Fitting a helical minibinder to ribonuclease P protein component 2

How does a small protein grip a surface that is largely nonpolar but offers few large side chains? This site on ribonuclease P protein component 2, from Methanosarcinaceae, combines alanine-bearing helical surface with neighbouring strands, loops and scattered charges. A binder must bury the greasy parts while accommodating the polar ones.

The target sequence is MEPLLPTLRLRKRYVAIEVLGANVSRESVISAVSSAGASLLGDVGFAAAGISVYGFENGKGIVKCHHTAVSETIAVLAFISVIDNQRVVVQTLGVSGTVKGAATQFLNGA

The starting binder, 63 residues forming two helices, is SEKIQEIIEDQAEDMKEEVIEFIEKLKEAKKKGDNKAAKKAWKKFMEKLNELRDDFKDDIAAA

Co-folded model of the target and the binder:
Amino acid sequence: MEPLLPTLRLRKRYVAIEVLGANVSRESVISAVSSAGASLLGDVGFAAAGISVYGFENGKGIVKCHHTAVSETIAVLAFISVIDNQRVVVQTLGVSGTVKGAATQFLNGA
Amino acid sequence: SEKIQEIIEDQAEDMKEEVIEFIEKLKEAKKKGDNKAAKKAWKKFMEKLNELRDDFKDDIAAA
Repeated sequence: MEPLLPTLRLRKRYVAIEVLGANVSRESVISAVSSAGASLLGDVGFAAAGISVYGFENGKGIVKCHHTAVSETIAVLAFISVIDNQRVVVQTLGVSGTVKGAATQFLNGA
Repeated sequence: SEKIQEIIEDQAEDMKEEVIEFIEKLKEAKKKGDNKAAKKAWKKFMEKLNELRDDFKDDIAAA
């Protein structure tokens, strides 16, 4: 049996992240994600993955992607080594089907 | 500190190497239509990332 209507199957995943080593802005993270995504996946592959920064503050954030592109998204994030000419480590803390889930399970805490 | 900065640089480079290996394996698997190879490559990649993350936490704590 075919799945539900295509519009009901447009699912997203939310990847909780932490950026370590430097204090960087949300805008700089957006630029780094785009650059790494284009480098690893090509412009078409990056666009198809639906990767975007949902939010980022105080070294932690959430990256949104299509549910079919979680592995590519985690690879793109792990590939980032420099933001604003500063050495960083971008770590994936976890993945959830909802923003609330990603935030409460992986970003709650000092 | 210069020691903490070196640990960050080493960690970032080790993670990039694992990403490159994963992407190459994933491309090979997709070219062959081999979904099992793709899942195996993903599993190994995540295992290596978790290992690097644990080592990084230990290295930072000791610095």

All structures and effects on binding described here are computed, and none is measured. Each step mutates the template, meaning the best design so far, and is judged against it.

The first step, K27R, is predicted to be harmful. Lys27, on the binder's first helix, has no lasting contact with the target, whereas arginine hydrogen-bonds to the backbone of target Leu40. That added bond does not explain the setback.

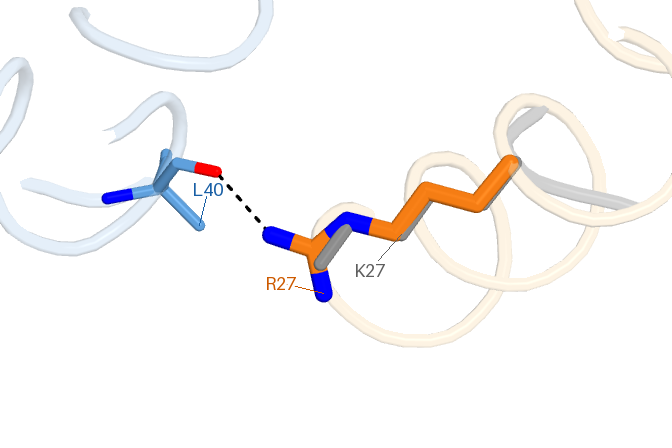
K27R near target Leu40, with the old side chain gray, the new one orange and target residues blue. Only one of the repeated predictions is pictured each time, with dashes for its possible hydrogen bonds; the discussion ignores those that don't recur across predictions.

Next come V19M and I23L, together predicted to be very harmful. In the first helix, Val19 sits against target Leu40, Ala75, Ala78 and Phe79, while Ile23 grazes Leu40 and Ala75. The variant cannot be placed reliably. Methionine may be too long here, though either mutation could be responsible.

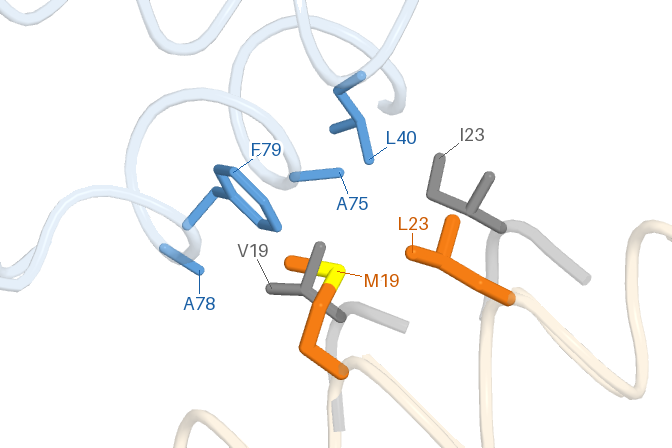
V19M and I23L beside target Leu40, Ala75, Ala78 and Phe79.

Pairing Q5M with M15G is also predicted to do great harm. Binder position 5 only brushes the target either way, but Met15 covers target Ala78 and Val89, and glycine leaves them. Losing that nonpolar bridge between helix and strand is a plausible cause.

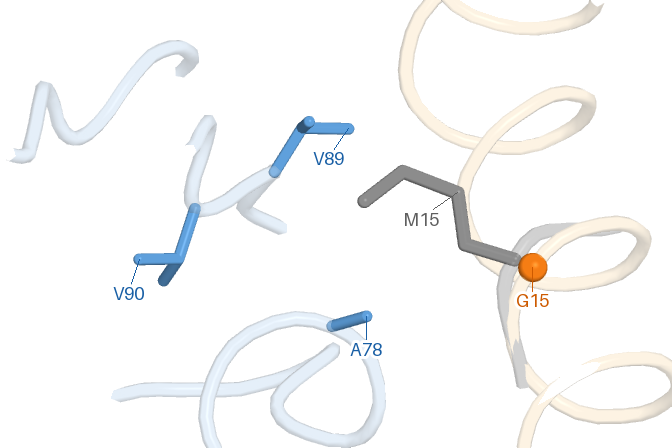
M15G with target Ala78, Val89 and Val90.

For I8V with K16H, the prediction is again very harmful. Shortening binder Ile8 keeps target Gly21 and Val88 but loses Arg87. Histidine at 16 gives up target Ser81, stays against Phe79 and hydrogen-bonds to its backbone. Both side chains have less reach, which may matter more than the new bond.

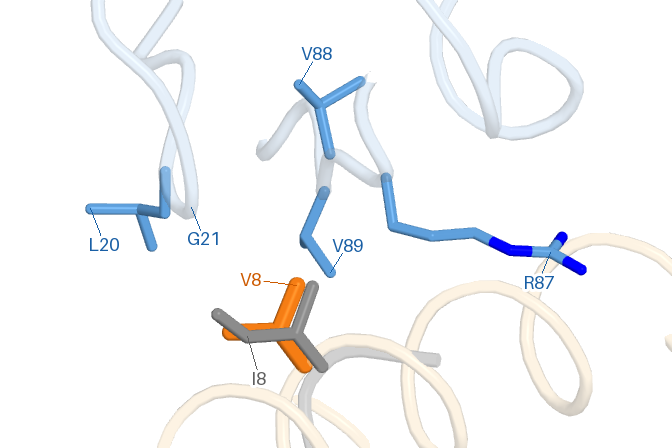
I8V among target Leu20, Gly21, Arg87, Val88 and Val89.

F56Y, on the second helix, is predicted to be very harmful by itself. Phe56 rests on target Leu20 and Val89, and tyrosine retains only Leu20. A hydroxyl is costly to bury without a partner, so it may shift the ring on this greasy strand surface.

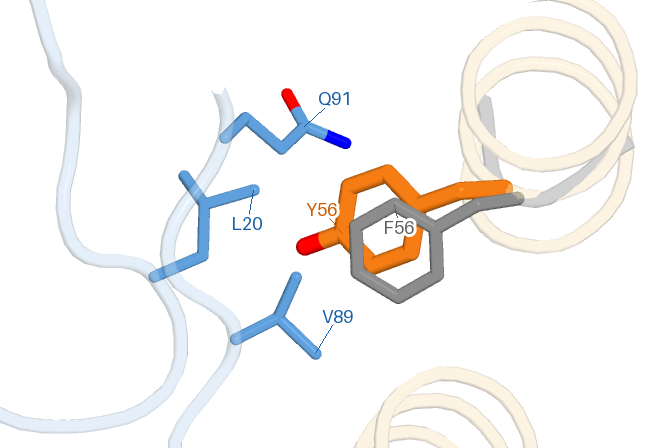
F56Y facing target Leu20, Val89 and Gln91.

Predicted harm also follows E13T with F22M. Binder position 13 loses a faint contact with target Ser81. Phe22 lies against target Ser71 and Ala75, while methionine merely skims Ala75. A broad ring probably covers these small residues better than a flexible chain does.

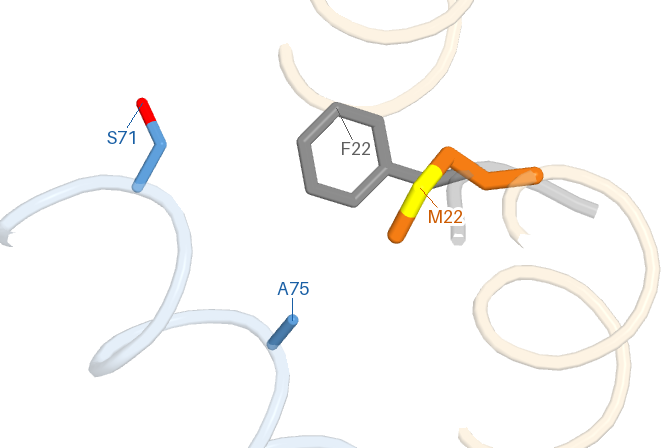
F22M opposite target Ser71 and Ala75.

K16S and F45L together are predicted to be severely harmful. Binder Lys16 lies along target Phe79 and Ser81, and Phe45, on the second helix, meets Ala75. Both replacements offer less surface to bury, but with no dependable model of the complex, their effects cannot be separated.

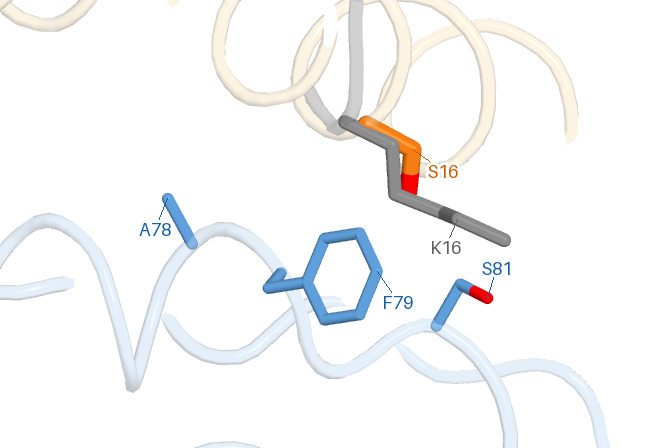
K16S near target Ala78, Phe79 and Ser81.

The combination of V19L and F56V is predicted to be very harmful too, and leaves the binding arrangement uncertain. Leucine might crowd the target helix around Ala75 and Ala78, while valine might fall short of the Leu20 and Val89 surface that Phe56 covers.

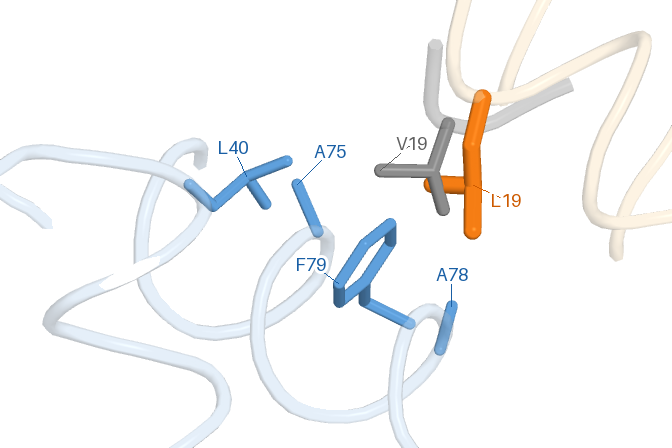
V19L with target Leu40, Ala75, Ala78 and Phe79.

With E13S and F56T, the predicted harm is large. Serine drops the glancing contact with target Ser81. Threonine only grazes target Leu20 and Gln91, and binder Met15 and Leu49 lose their hold on Val89 and Ala78, respectively. As with tyrosine, position 56 seems poorly served by a replacement that abandons Val89.

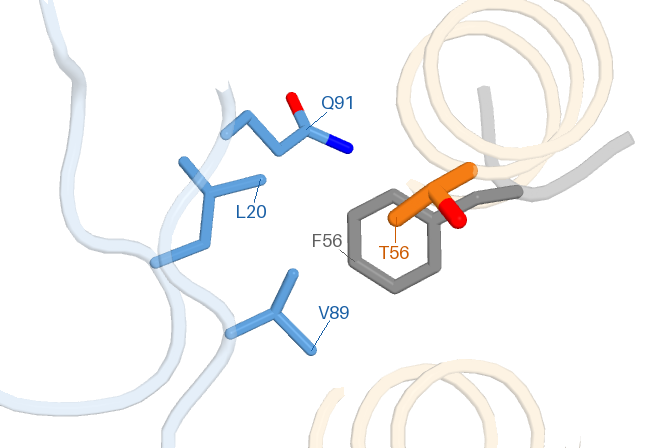
F56T beside target Leu20, Val89 and Gln91.

R53L is predicted to be strongly harmful. On the second helix, arginine and leucine both lie against target Gln91, so the contacts leave this unexplained. Arginine's length and polar tip may simply suit this part of the strand better.

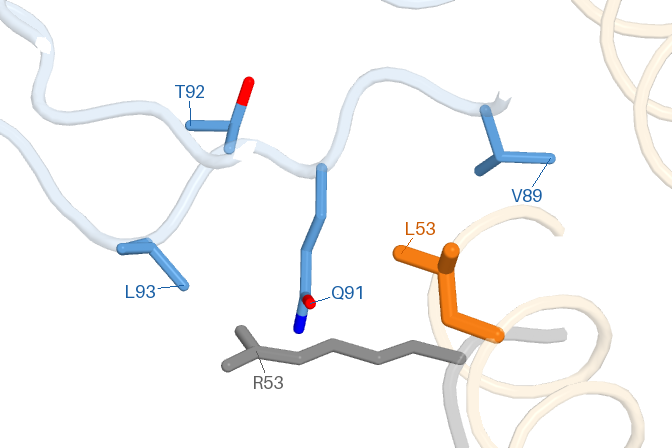
R53L near target Val89, Gln91, Thr92 and Leu93.

The pair A12G and E13D is predicted to be helpful. Glycine trades alanine's firm contact with target Ser81 for light ones with Ser81, Arg87 and Val89. Aspartate forms a salt bridge to Arg87 that glutamate did not, and the backbone of binder Glu9 hydrogen-bonds to the same arginine. Smaller side chains may let this loop residue settle against the helix, although neither mutation is tested alone. Both enter the template.

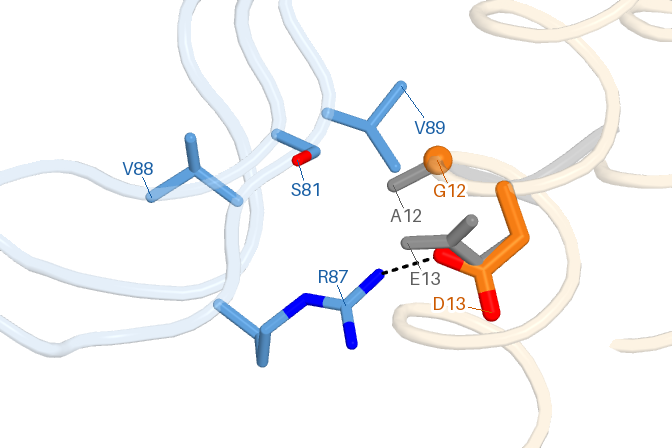
A12G and E13D with target Ser81, Arg87, Val88 and Val89.

On this new template, K27F with F45W is predicted to be very harmful. Phenylalanine reaches target Leu41, and tryptophan spreads from Ala75 onto Ile74 and Ala78. Meanwhile, binder Met15, Ile23 and Trp42 lose contact with target Val89, Ala75 and Ile74, respectively. Extra bulk may gain local contacts by displacing its neighbours.

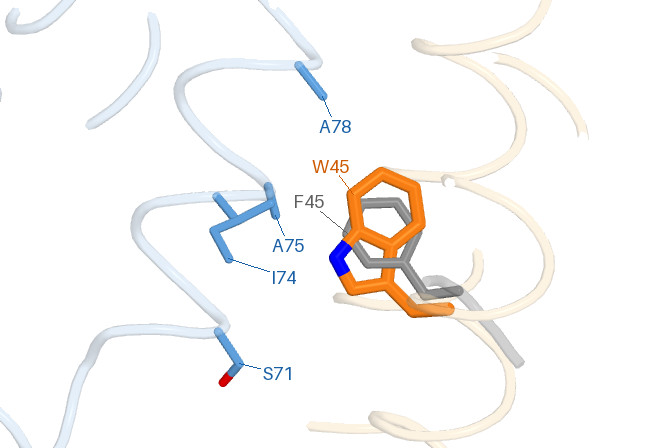
F45W against target Ser71, Ile74, Ala75 and Ala78.

Q5I alone is predicted to be highly harmful. Gln5, near the binder's amino terminus, just brushes target Arg87, and isoleucine has no persistent contact. So small a change at the interface does not account for so large an effect.

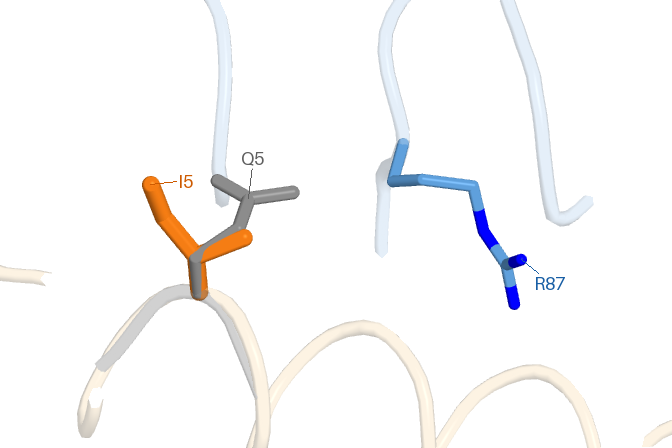
Q5I near target Arg87.

For F45I, the prediction is very harmful, with no trustworthy placement of the binder. Phe45 meets target Ala75, and a shorter, branched side chain may fail both to reach it and to support the binder's own helix pair.

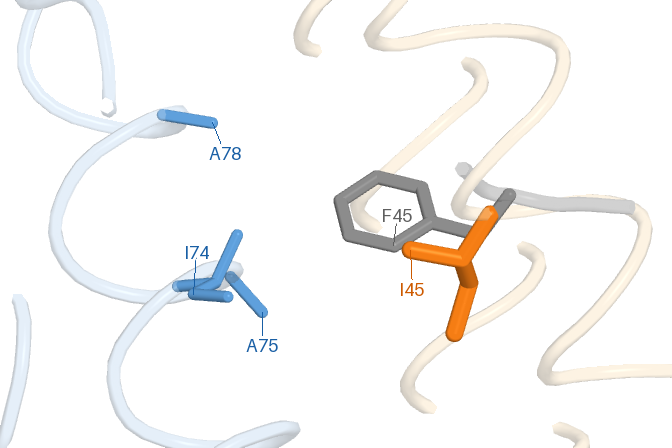
F45I, laid onto the template's pose, with target Ile74, Ala75 and Ala78.

V19H combined with K27M is likewise predicted to be very harmful. Lys27 only skims target Leu40, whereas Val19 occupies the nonpolar patch around Ala75 and Phe79. A bulky polar ring there is the likelier problem, but the variant's geometry is too uncertain to tell.

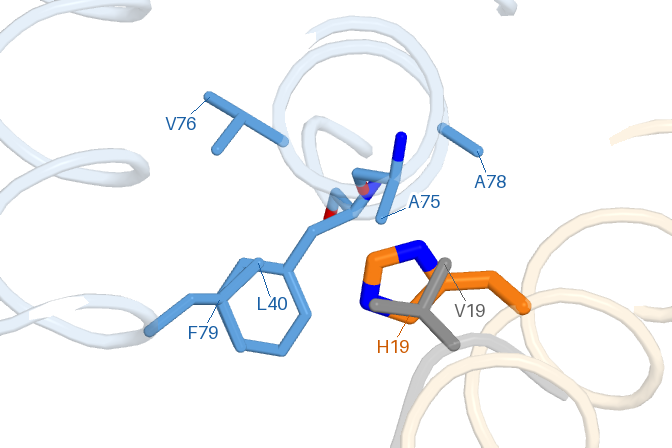
V19H among target Leu40, Ala75, Val76, Ala78 and Phe79.

V19A is predicted to be helpful. Alanine keeps target Ala75, Ala78 and Phe79 and releases Leu40, which binder Ile23 now engages along with Leu41. Binder Ile8 also regains target Gly21. A smaller residue may let the helices sit closer, consistent with the poor results for variants carrying methionine, leucine or histidine here. Ala19 joins the template.

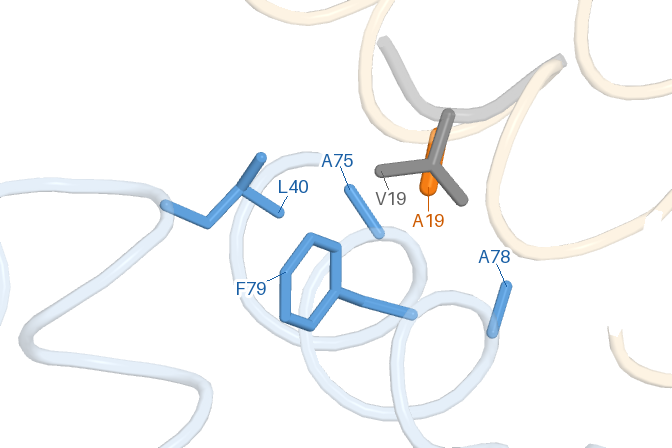
V19A beside target Leu40, Ala75, Ala78 and Phe79.

Together, F22I and K27Y are predicted to be harmful. Isoleucine leaves target Ser71 and only grazes Ala75, and tyrosine finds no stable partner. Binder Leu26 also loses target Glu72, as does the salt bridge from Lys30. The ring at 22 may help seat this end of the helix.

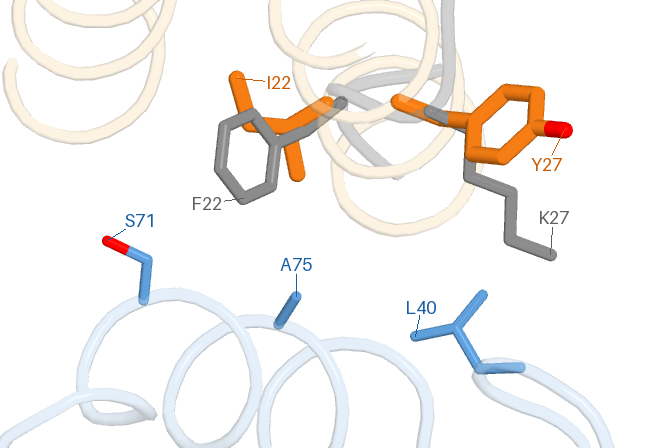
F22I and K27Y with target Leu40, Ser71 and Ala75.

F45I, now accompanied by L49M, is again predicted to be very harmful. Methionine preserves leucine's contact with target Ala78, but isoleucine leaves Ile74 and Ala75. Binder Met46 picks up Ile74, apparently without compensating. The earlier single mutation points to position 45 as the likely cause.

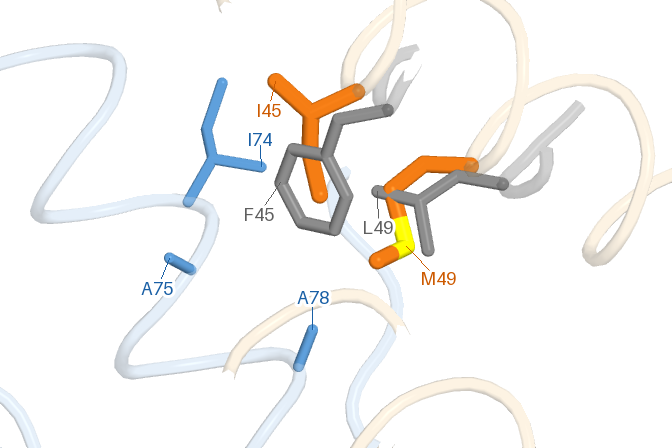
F45I and L49M facing target Ile74, Ala75 and Ala78.

E9H is predicted to be harmless, with essentially no change. Histidine still lies against target Arg87, though the backbone hydrogen bond disappears, as does binder Arg53's contact with target Gln91. The charge at position 9 seems dispensable, but without a gain the template keeps Glu9.

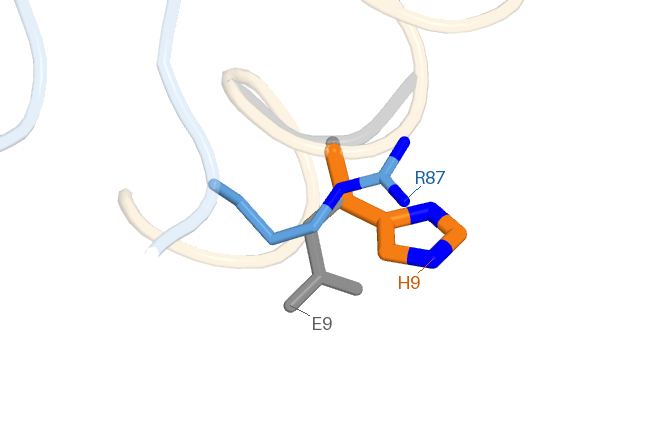
E9H next to target Arg87.

The best design carries A12G, E13D and V19A, and is predicted to bind far better than the start, with a confidently modelled interface. Its sequence is SEKIQEIIEDQGDDMKEEAIEFIEKLKEAKKKGDNKAAKKAWKKFMEKLNELRDDFKDDIAAA

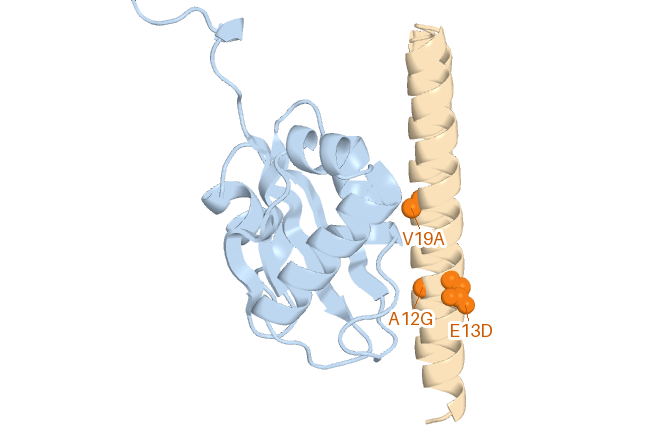
The final complex, with the target pale blue, the binder pale orange and the mutated side chains as orange spheres.

The predictions favor a small residue at binder position 19, facing target Ala75, Ala78 and Phe79, surrounded by larger nonpolar ones. Met15 spans target Ala78 and Val89, Ile23 reaches Leu40 and Leu41, and Trp42 and Leu49 add cover along the target helix. Phenylalanine is preferred at 45 and 56, and probably at 22. Binder Ile8 and Lys16 also look worth keeping, though each is changed only alongside another mutation.

Around this core, the models favor Gly12 with Asp13 at target Arg87, and retain Lys30 paired with target Glu72. They also favor Arg53, which in the final complex lies on target Gln91 and hydrogen-bonds to the backbone of Thr92. They argue against bulk at 19, stripping the side chain at 15, a hydroxyl at 56, resizing 45, and greasy replacements at 5 or 53. An added contact is no guarantee of better predicted binding, so judge each mutation by how the whole interface settles.